# Editing a nanobody against a NifU C-terminal domain protein

A glutamate sits on a strand of the target, held by hydrogen bonds from the nanobody's CDR2 loop. That target is a bacterial NIF system FeS cluster assembly NifU C-terminal domain-containing protein. However reasonable they look, all structures and binding effects here are computed, not measured.

Target sequence: MAPLNAPRKLNKTEKIVLKAIDDLRPYLHNDGGDMELVEITSDNRVIVKLLGACKTCSVSPVTMKAGLEENLKLLIPEIVSVEALQE

Starting nanobody: QVQLVESGGGMVQPGGSLRLSCAASGFTFSYYYMSWVRRAPGKGPEWVSYISGYGYYIIYADSVKGRFTISRDNAKNTLYLQMNSLKPEDTALYYCARATPYYSYEFAYWGQGTQVTVSS

This is the structural model for those sequences.
């Protein structure tokens, strides 16, 4: 039995965003890349970090980011955008 | 074949500091979020801290915020917990655990734990 007496205080939006990113990660891992959540801003922009060698991935990180944005907007209509942290 | 081995526990006085380490093997470390969980005597397990694969997303339990710092070194496959300003209520067996972005930790992938005892 997984013993847990307190939640990690992840809110509903955080859980949905993290799950959506996690679903993409196997595709990114396949090409040596990754993606991580950095921040969900107060105005509902989702900031992610693109990691590893995703620039040379067979699946474009830009396409993956755009797909994530479309999916998140369906799940959380208040989401404005998914944006990549450059530095 | 996943292995997690905690170390660095010990006895310290209130206000003291300790650094815990967790050596990971058998999986691609950077692909996994990691967590520290503790179990105090007579209590259920308590989530302590959570760090994403490259460290861009970190969360702490309210009871340790400002005193504990989670970090990782992916080149060494090692997770760390720096514990400062220790209190008697921090006395517990501390485990590192492989976590998922959706859940705080994976049930089957815990170490054996390292004991931290804070007493005057």
């Amino acid at each position: 039995m997984a013993p847990l007496n307190a939640p990690r205080k992840l809110n509903k939006t955080e859980k949905i965003v993290l799950k959506a990113i996690d679903d993409l990660r196997p595709y990114l891992h396949n090409d040596g890349g990754d993606m991580e959540l950095v921040e969900i801003t107060s105005d509902n922009r989702v900031i992610v970090k693109l990691l590893g060698a995703c620039k040379t991935c067979s699946v474009s990180p830009v396409t993956m980011k755009a797909g994530l944005e479309e999916n998140l907007k369906l799940l959380i209509p208040e989401i404005v955008s998914v944006e990549a942290l450059q530095e | 074949q996943v292995q997690l081995v905690e170390s660095g526990g010990g006895m310290v006085q209130p206000g003291g500091s300790l650094r815990l380490s967790c050596a990971a093997s058998g999986f691609t470390f950077s692909y996994y979020y990691m967590s520290w969980v503790r179990r105090a005597p007579g209590k259920g397990p308590e989530w302590v801290s959570y760090i994403s694969g490259y460290g861009y997303y970190i969360i702490y339990a309210d009871s340790v915020k400002g005193r504990f710092t989670i970090s990782r070194d992916n080149a060494k496959n090692t997770l760390y917990l720096q514990m400062n300003s220790l209190k008697p209520e921090d006395t517990a067996l501390y485990y590192c655990a492989r976590a998922t972005p959706y859940y705080s930790y994976e049930f089957a992938y815990w170490g054996q734990g390292t004991q931290v005892t804070v007493s005057s």

The glutamate is target Glu36. Numbering runs sequentially along each chain, not by an antibody scheme. Edits always change the nanobody, and each design is compared with the working design, the best so far.

## Tyr33Leu + Tyr105Asp

Tyr33 in CDR1 grazes target Leu18 and Arg25, while Tyr105 in CDR3 rests on target Leu4. The pair is computed to be favorable and enters the working design. The pose shifts: Asp105 meets target Pro7, Leu33 brushes target Arg8, and framework Val37 reaches target Ala6. A better fit along the target's N-terminal loop may be responsible, though neither edit is isolated.

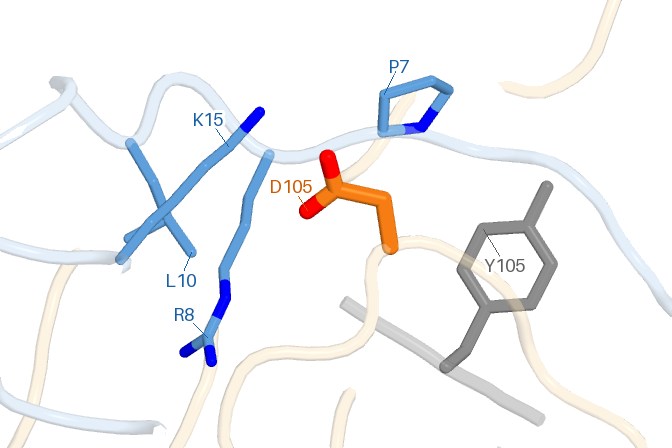
Tyr105Asp near target Pro7 and Arg8, with the old binder laid onto the new pose (old side chain gray, new orange, target blue). In every panel, a dashed line is a polar contact in that particular model; the text follows the consensus of the predictions, so the two can differ.

## Tyr56Asp + Tyr103Gly

Tyr56 in CDR2 covers target Glu36, Val38, Lys49 and Leu51, and Tyr103 in CDR3 lies against target Lys19. Replacing both is predicted to be very harmful, and no reliable pose emerges. Lost aromatic surface and repulsion from Glu36 are plausible causes.

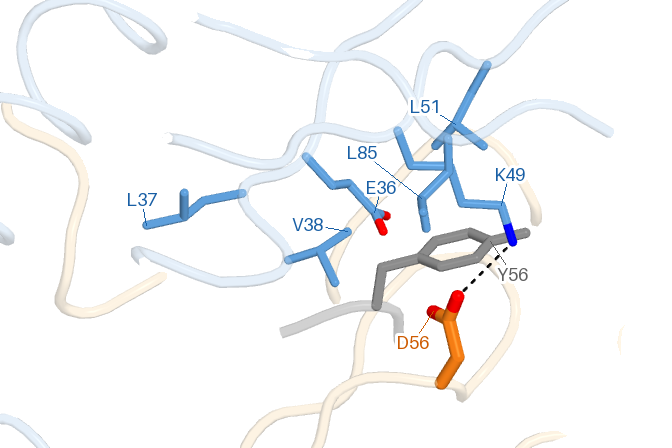
Tyr56Asp among target Glu36, Val38, Lys49 and Leu51.

## Tyr57Thr + Phe107Tyr

Tyr57 in CDR2 hydrogen-bonds to target Glu14 and touches Leu37. Phe107 in CDR3 contacts target Leu4 and Ala6, pairing backbones with Leu4. This design is computed to be unfavorable. Tyr107 keeps those contacts, while Thr57 and framework Trp110 bond to the target backbone at Leu37 and Ala2, respectively. Losing the reach to Glu14 may outweigh these gains.

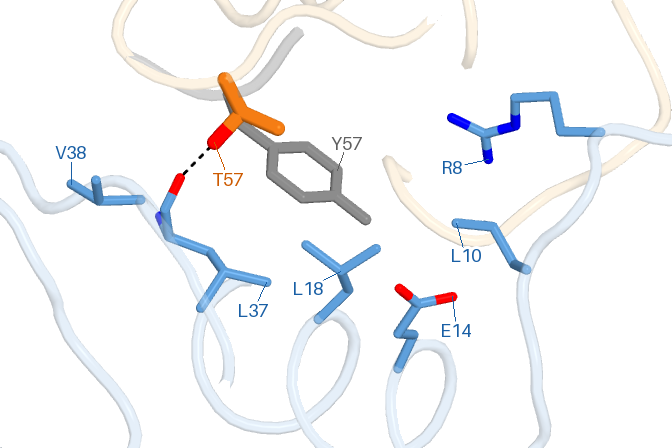
Tyr57Thr near target Glu14 and Leu37.

## Tyr102Arg + Asp105Ser + Phe107Glu

In CDR3, Tyr102 makes backbone hydrogen bonds to target Arg8 and Asp22, Asp105 touches target Pro7, and Phe107 lies along target Leu4 and Ala6. Together the edits are predicted to be strongly harmful, leaving the pose uncertain. Glutamate probably suits that nonpolar patch poorly, and arginine may repel Arg8.

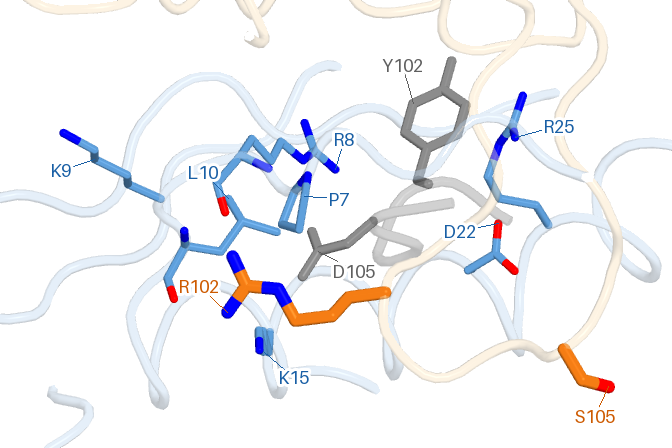
Tyr102Arg + Asp105Ser, overlaid on the earlier pose, near target Pro7, Arg8 and Asp22.

## Ser52Gly + Tyr56Asn

Both CDR2 residues hydrogen-bond to target Glu36, Tyr56 through its backbone. The change is predicted to be harmless but no improvement, so the working design stays. Gly52 loses its bond, while Asn56 keeps the backbone bond, adds a side-chain bond to Glu36 and still touches target Lys49. Framework Tyr95 also meets target Leu4. The gains may offset the losses.

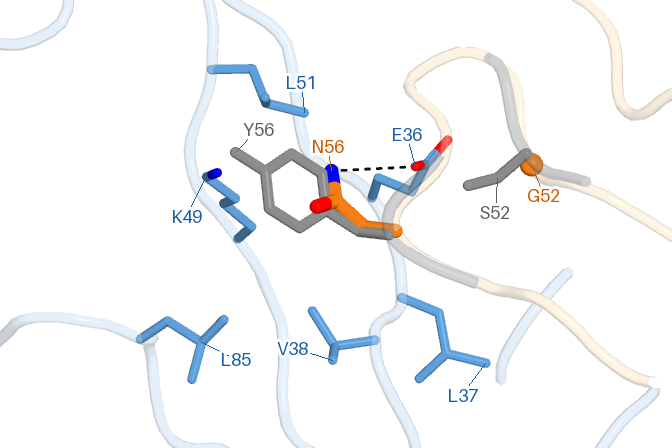
Ser52Gly + Tyr56Asn near target Glu36 and Lys49.

## Tyr31Phe + Asp105Pro

Tyr31 in CDR1 leans on target His29 and bonds through its backbone to target Arg25; Asp105 adjoins target Pro7. The result is computed to be unfavorable, with no dependable structure. Proline may distort CDR3, although the missing hydroxyl could also matter.

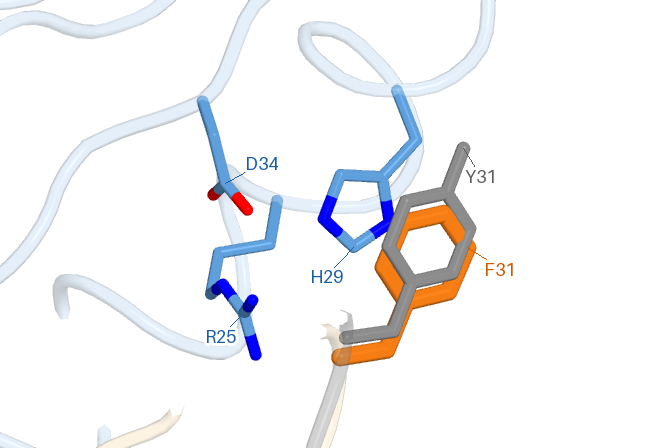
Tyr31Phe beside target Arg25 and His29.

## Tyr54Phe + Tyr56Gly + Phe107Asp

Tyr54 in CDR2 contacts target Asp34, Glu36 and Leu51, Tyr56 covers the adjoining strand surface, and Phe107 meets target Leu4 and Ala6. These edits are computed to be highly unfavorable. The nanobody cannot be placed reliably, perhaps because two separate patches each lose a ring.

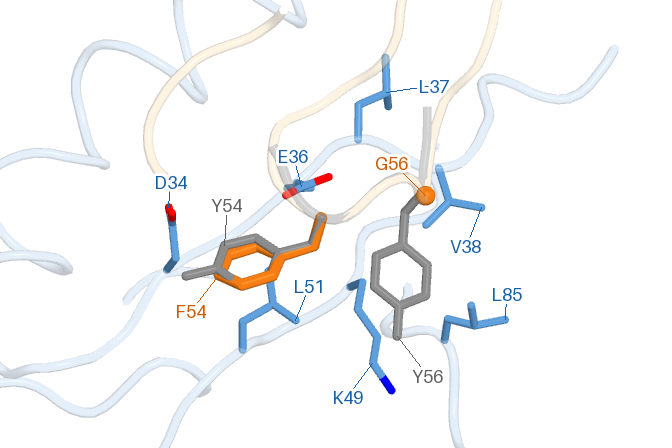
Tyr54Phe + Tyr56Gly, overlaid on the earlier pose, near target Asp34, Glu36 and Leu51.

## Tyr57Leu + Pro101Ala

Tyr57 links target Glu14 and Leu37, while Pro101 in CDR3 skims target Asp22. This pair is predicted to be harmful. Leu57 only grazes the target strand, and Ala101 has no lasting contact. As with threonine at position 57, the lost Glu14 bond is a likely cost.

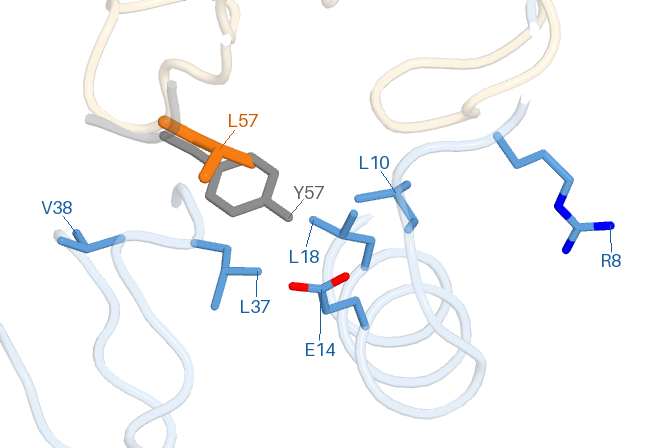
Tyr57Leu near target Glu14, Leu37 and Val38.

## Ser52Asp + Pro101Ala + Glu106Ser

Ser52 bonds to target Glu36; in CDR3, Pro101 brushes target Asp22 and Glu106 rests on target Pro3. The combination is predicted to be severely harmful and yields no trustworthy pose. One suspect is the new carboxylate facing Glu36.

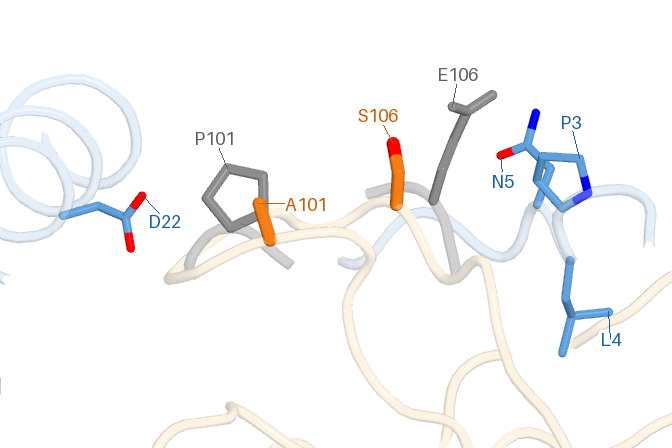
Pro101Ala + Glu106Ser, overlaid on the earlier pose, near target Pro3 and Asp22.

## Ser52Tyr + Tyr103Lys

Ser52 offers its hydroxyl to target Glu36, and Tyr103 touches target Lys19. The outcome is computed to be very unfavorable, with the pose unresolved. Tyrosine may crowd Glu36, while lysine brings a like charge toward Lys19.

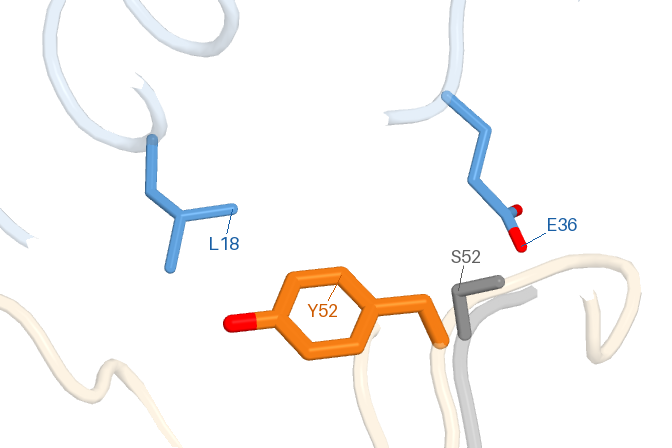
Ser52Tyr near target Leu18 and Glu36.

## Tyr50Leu + Ser52Asn + Tyr57His

These CDR2 residues engage target Arg8, Glu36 and Glu14, respectively. Changing all three is predicted to be very harmful. No convincing complex forms in the model, possibly because ring packing and hydrogen-bond geometry are disturbed together.

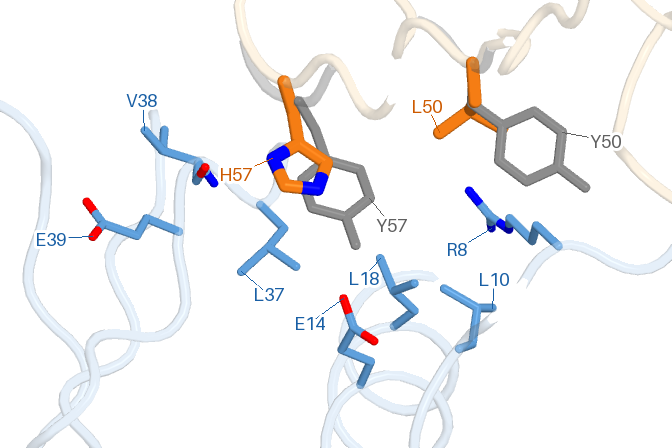
Tyr50Leu + Tyr57His, overlaid on the earlier pose, near target Arg8 and Glu14.

## Tyr50Arg + Ser104Lys

Tyr50 lies against target Arg8, which Ser104 in CDR3 touches lightly. This design is computed to be strongly unfavorable and has no settled pose. Added positive charge around Arg8 probably causes repulsion.

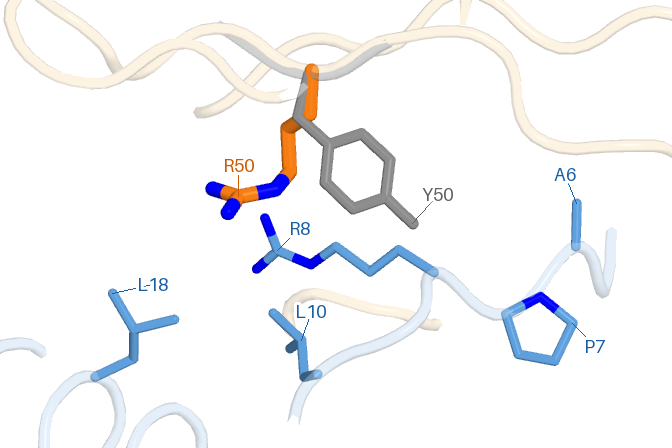
Tyr50Arg, overlaid on the earlier pose, near target Arg8 and Leu18.

## Tyr54Gly + Tyr56Asp + Tyr57Thr

These tyrosines cover the target strands around Glu36, Leu37 and Leu51. Their replacement is predicted to be severely harmful, and placement becomes unreliable. Stripping the rings likely removes much of CDR2's packing, while aspartate adds charge near Glu36.

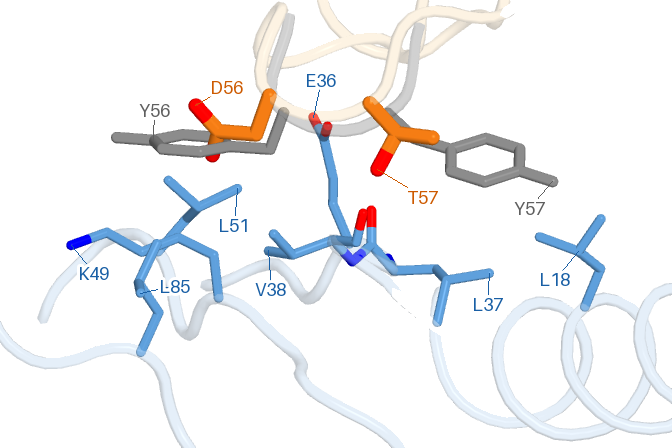
Tyr56Asp + Tyr57Thr, overlaid on the earlier pose, near target Glu36, Leu37 and Lys49.

## Ser30Glu + Leu33Tyr + Thr100Glu

In CDR1, Ser30 grazes target Arg25 and Leu33 grazes target Arg8; Thr100 in CDR3 has no steady partner. The set, which restores Tyr33, is predicted to be helpful and is carried forward. Glu30 still only brushes Arg25, Tyr33 skims target Leu18 and Leu37, and Glu100 remains unpartnered. Elsewhere, nanobody Tyr95 and Glu106 gain contact with target Leu4 and Asn5, respectively. The edited residues' own contacts do not explain the gain.

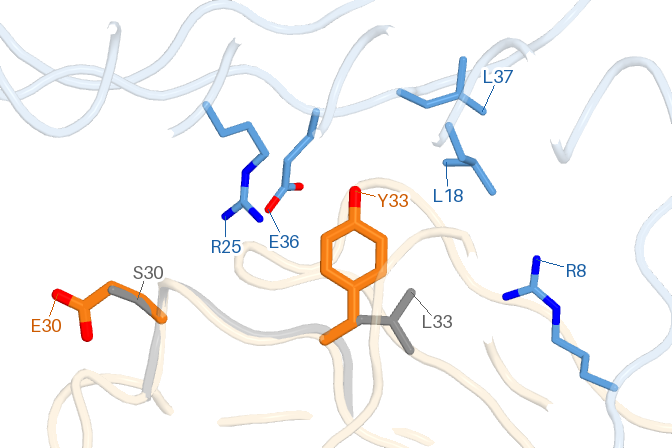
Ser30Glu + Leu33Tyr near target Leu18, Arg25 and Leu37.

## Gly55Leu + Asp105Glu

Gly55 in CDR2 just reaches target Glu36. Asp105 now pairs backbones with target Ala6 while touching Pro7. The edits are computed to be highly unfavorable. The contacts persist and offer no explanation, though the CDR2 turn may need glycine's flexibility.

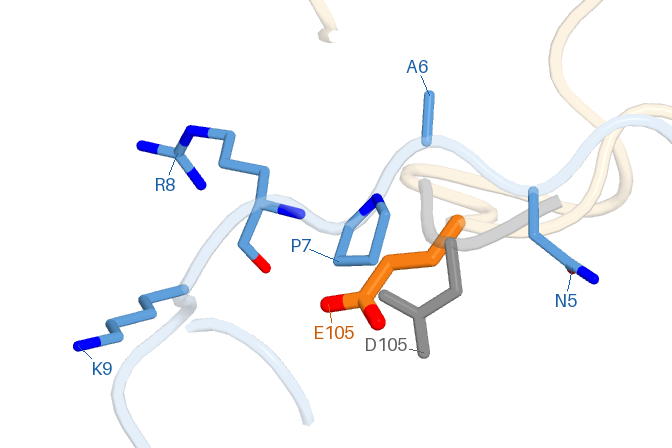
Asp105Glu beside target Ala6 and Pro7.

## Tyr50Trp + Ser52Thr

Tyr50 both touches and hydrogen-bonds to target Arg8, and Ser52 bonds to target Glu36. Computed to be favorable, this pair joins the working design. Trp50 gives up the hydrogen bond but spans target Arg8 and Leu18, while Thr52 keeps its bond and adds packing against Glu36. Nanobody Tyr33 now bonds to target Asp22 and contacts Arg25, although nanobody Tyr95, Pro101 and Tyr102 lose some packing. The slightly larger side chains may fill the interface better.

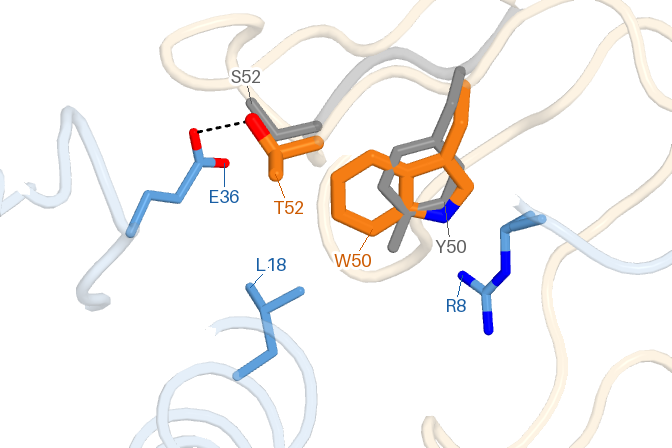
Tyr50Trp + Ser52Thr near target Arg8, Leu18 and Glu36.

## Tyr56Ile + Asp105Ala

Tyr56 covers target Glu36, Val38 and Lys49, while Asp105 holds target Ala6 and Pro7. This design is predicted to be very harmful. Ile56 preserves the contacts and adds target Leu51, but nanobody Ala105 and Phe107 lose their backbone bonds, and Val37 and Trp50 part from target Ala6 and Arg8, respectively. That suggests a loosened hold on the N-terminal loop.

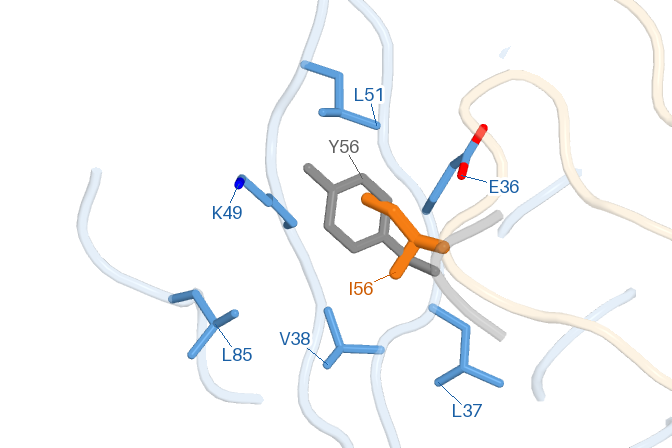
Tyr56Ile among target Glu36, Val38, Lys49 and Leu51.

## Ser30Glu + Tyr50Trp + Ser52Thr + Thr100Glu + Tyr105Asp

The best design overall carries these edits. It is computed to be far more favorable than the start, with moderate confidence in its interface.

Final nanobody: QVQLVESGGGMVQPGGSLRLSCAASGFTFEYYYMSWVRRAPGKGPEWVSWITGYGYYIIYADSVKGRFTISRDNAKNTLYLQMNSLKPEDTALYYCARAEPYYSDEFAYWGQGTQVTVSS

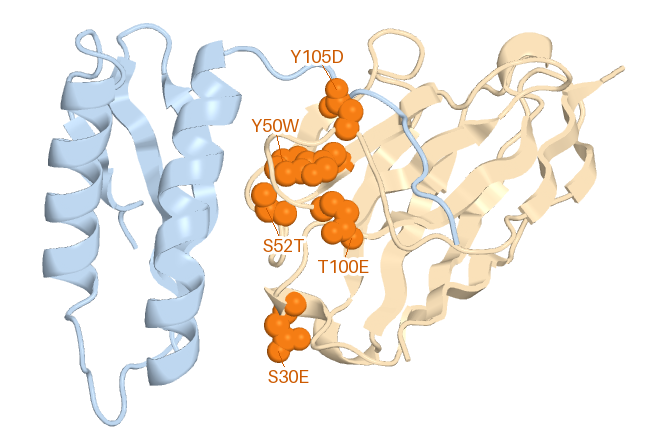
The final complex, with the target pale blue, the nanobody pale orange and side chains that differ from the start as orange spheres.

## What this target wants

Because edits came in groups, preferences at single positions are inferences. Around target Glu36, the predictions favor backbone hydrogen bonds from nanobody positions 53, 54 and 56, plus a small, neutral residue at 52, with threonine in the best design. Tyrosines at 54 and 56 cover the strands, although Asn56 is tolerated alongside Gly52. Tyrosine at 57 reaches target Glu14, and a large aromatic at 50 bridges target Arg8 and Leu18.

Along the target's N-terminal loop, they favor backbone pairing by nanobody Asp105 and Phe107, supported by nonpolar framework residues Val37, Pro45, Trp47 and Trp110. Nanobody tyrosines 31, 33, 102 and 103 cover the target helix from Lys19 to His29.

The predictions disfavor designs that put acidic side chains beside target Glu36 or basic ones beside target Arg8 and Lys19, add much bulk at nanobody positions 52 or 55, or remove several interface rings at once.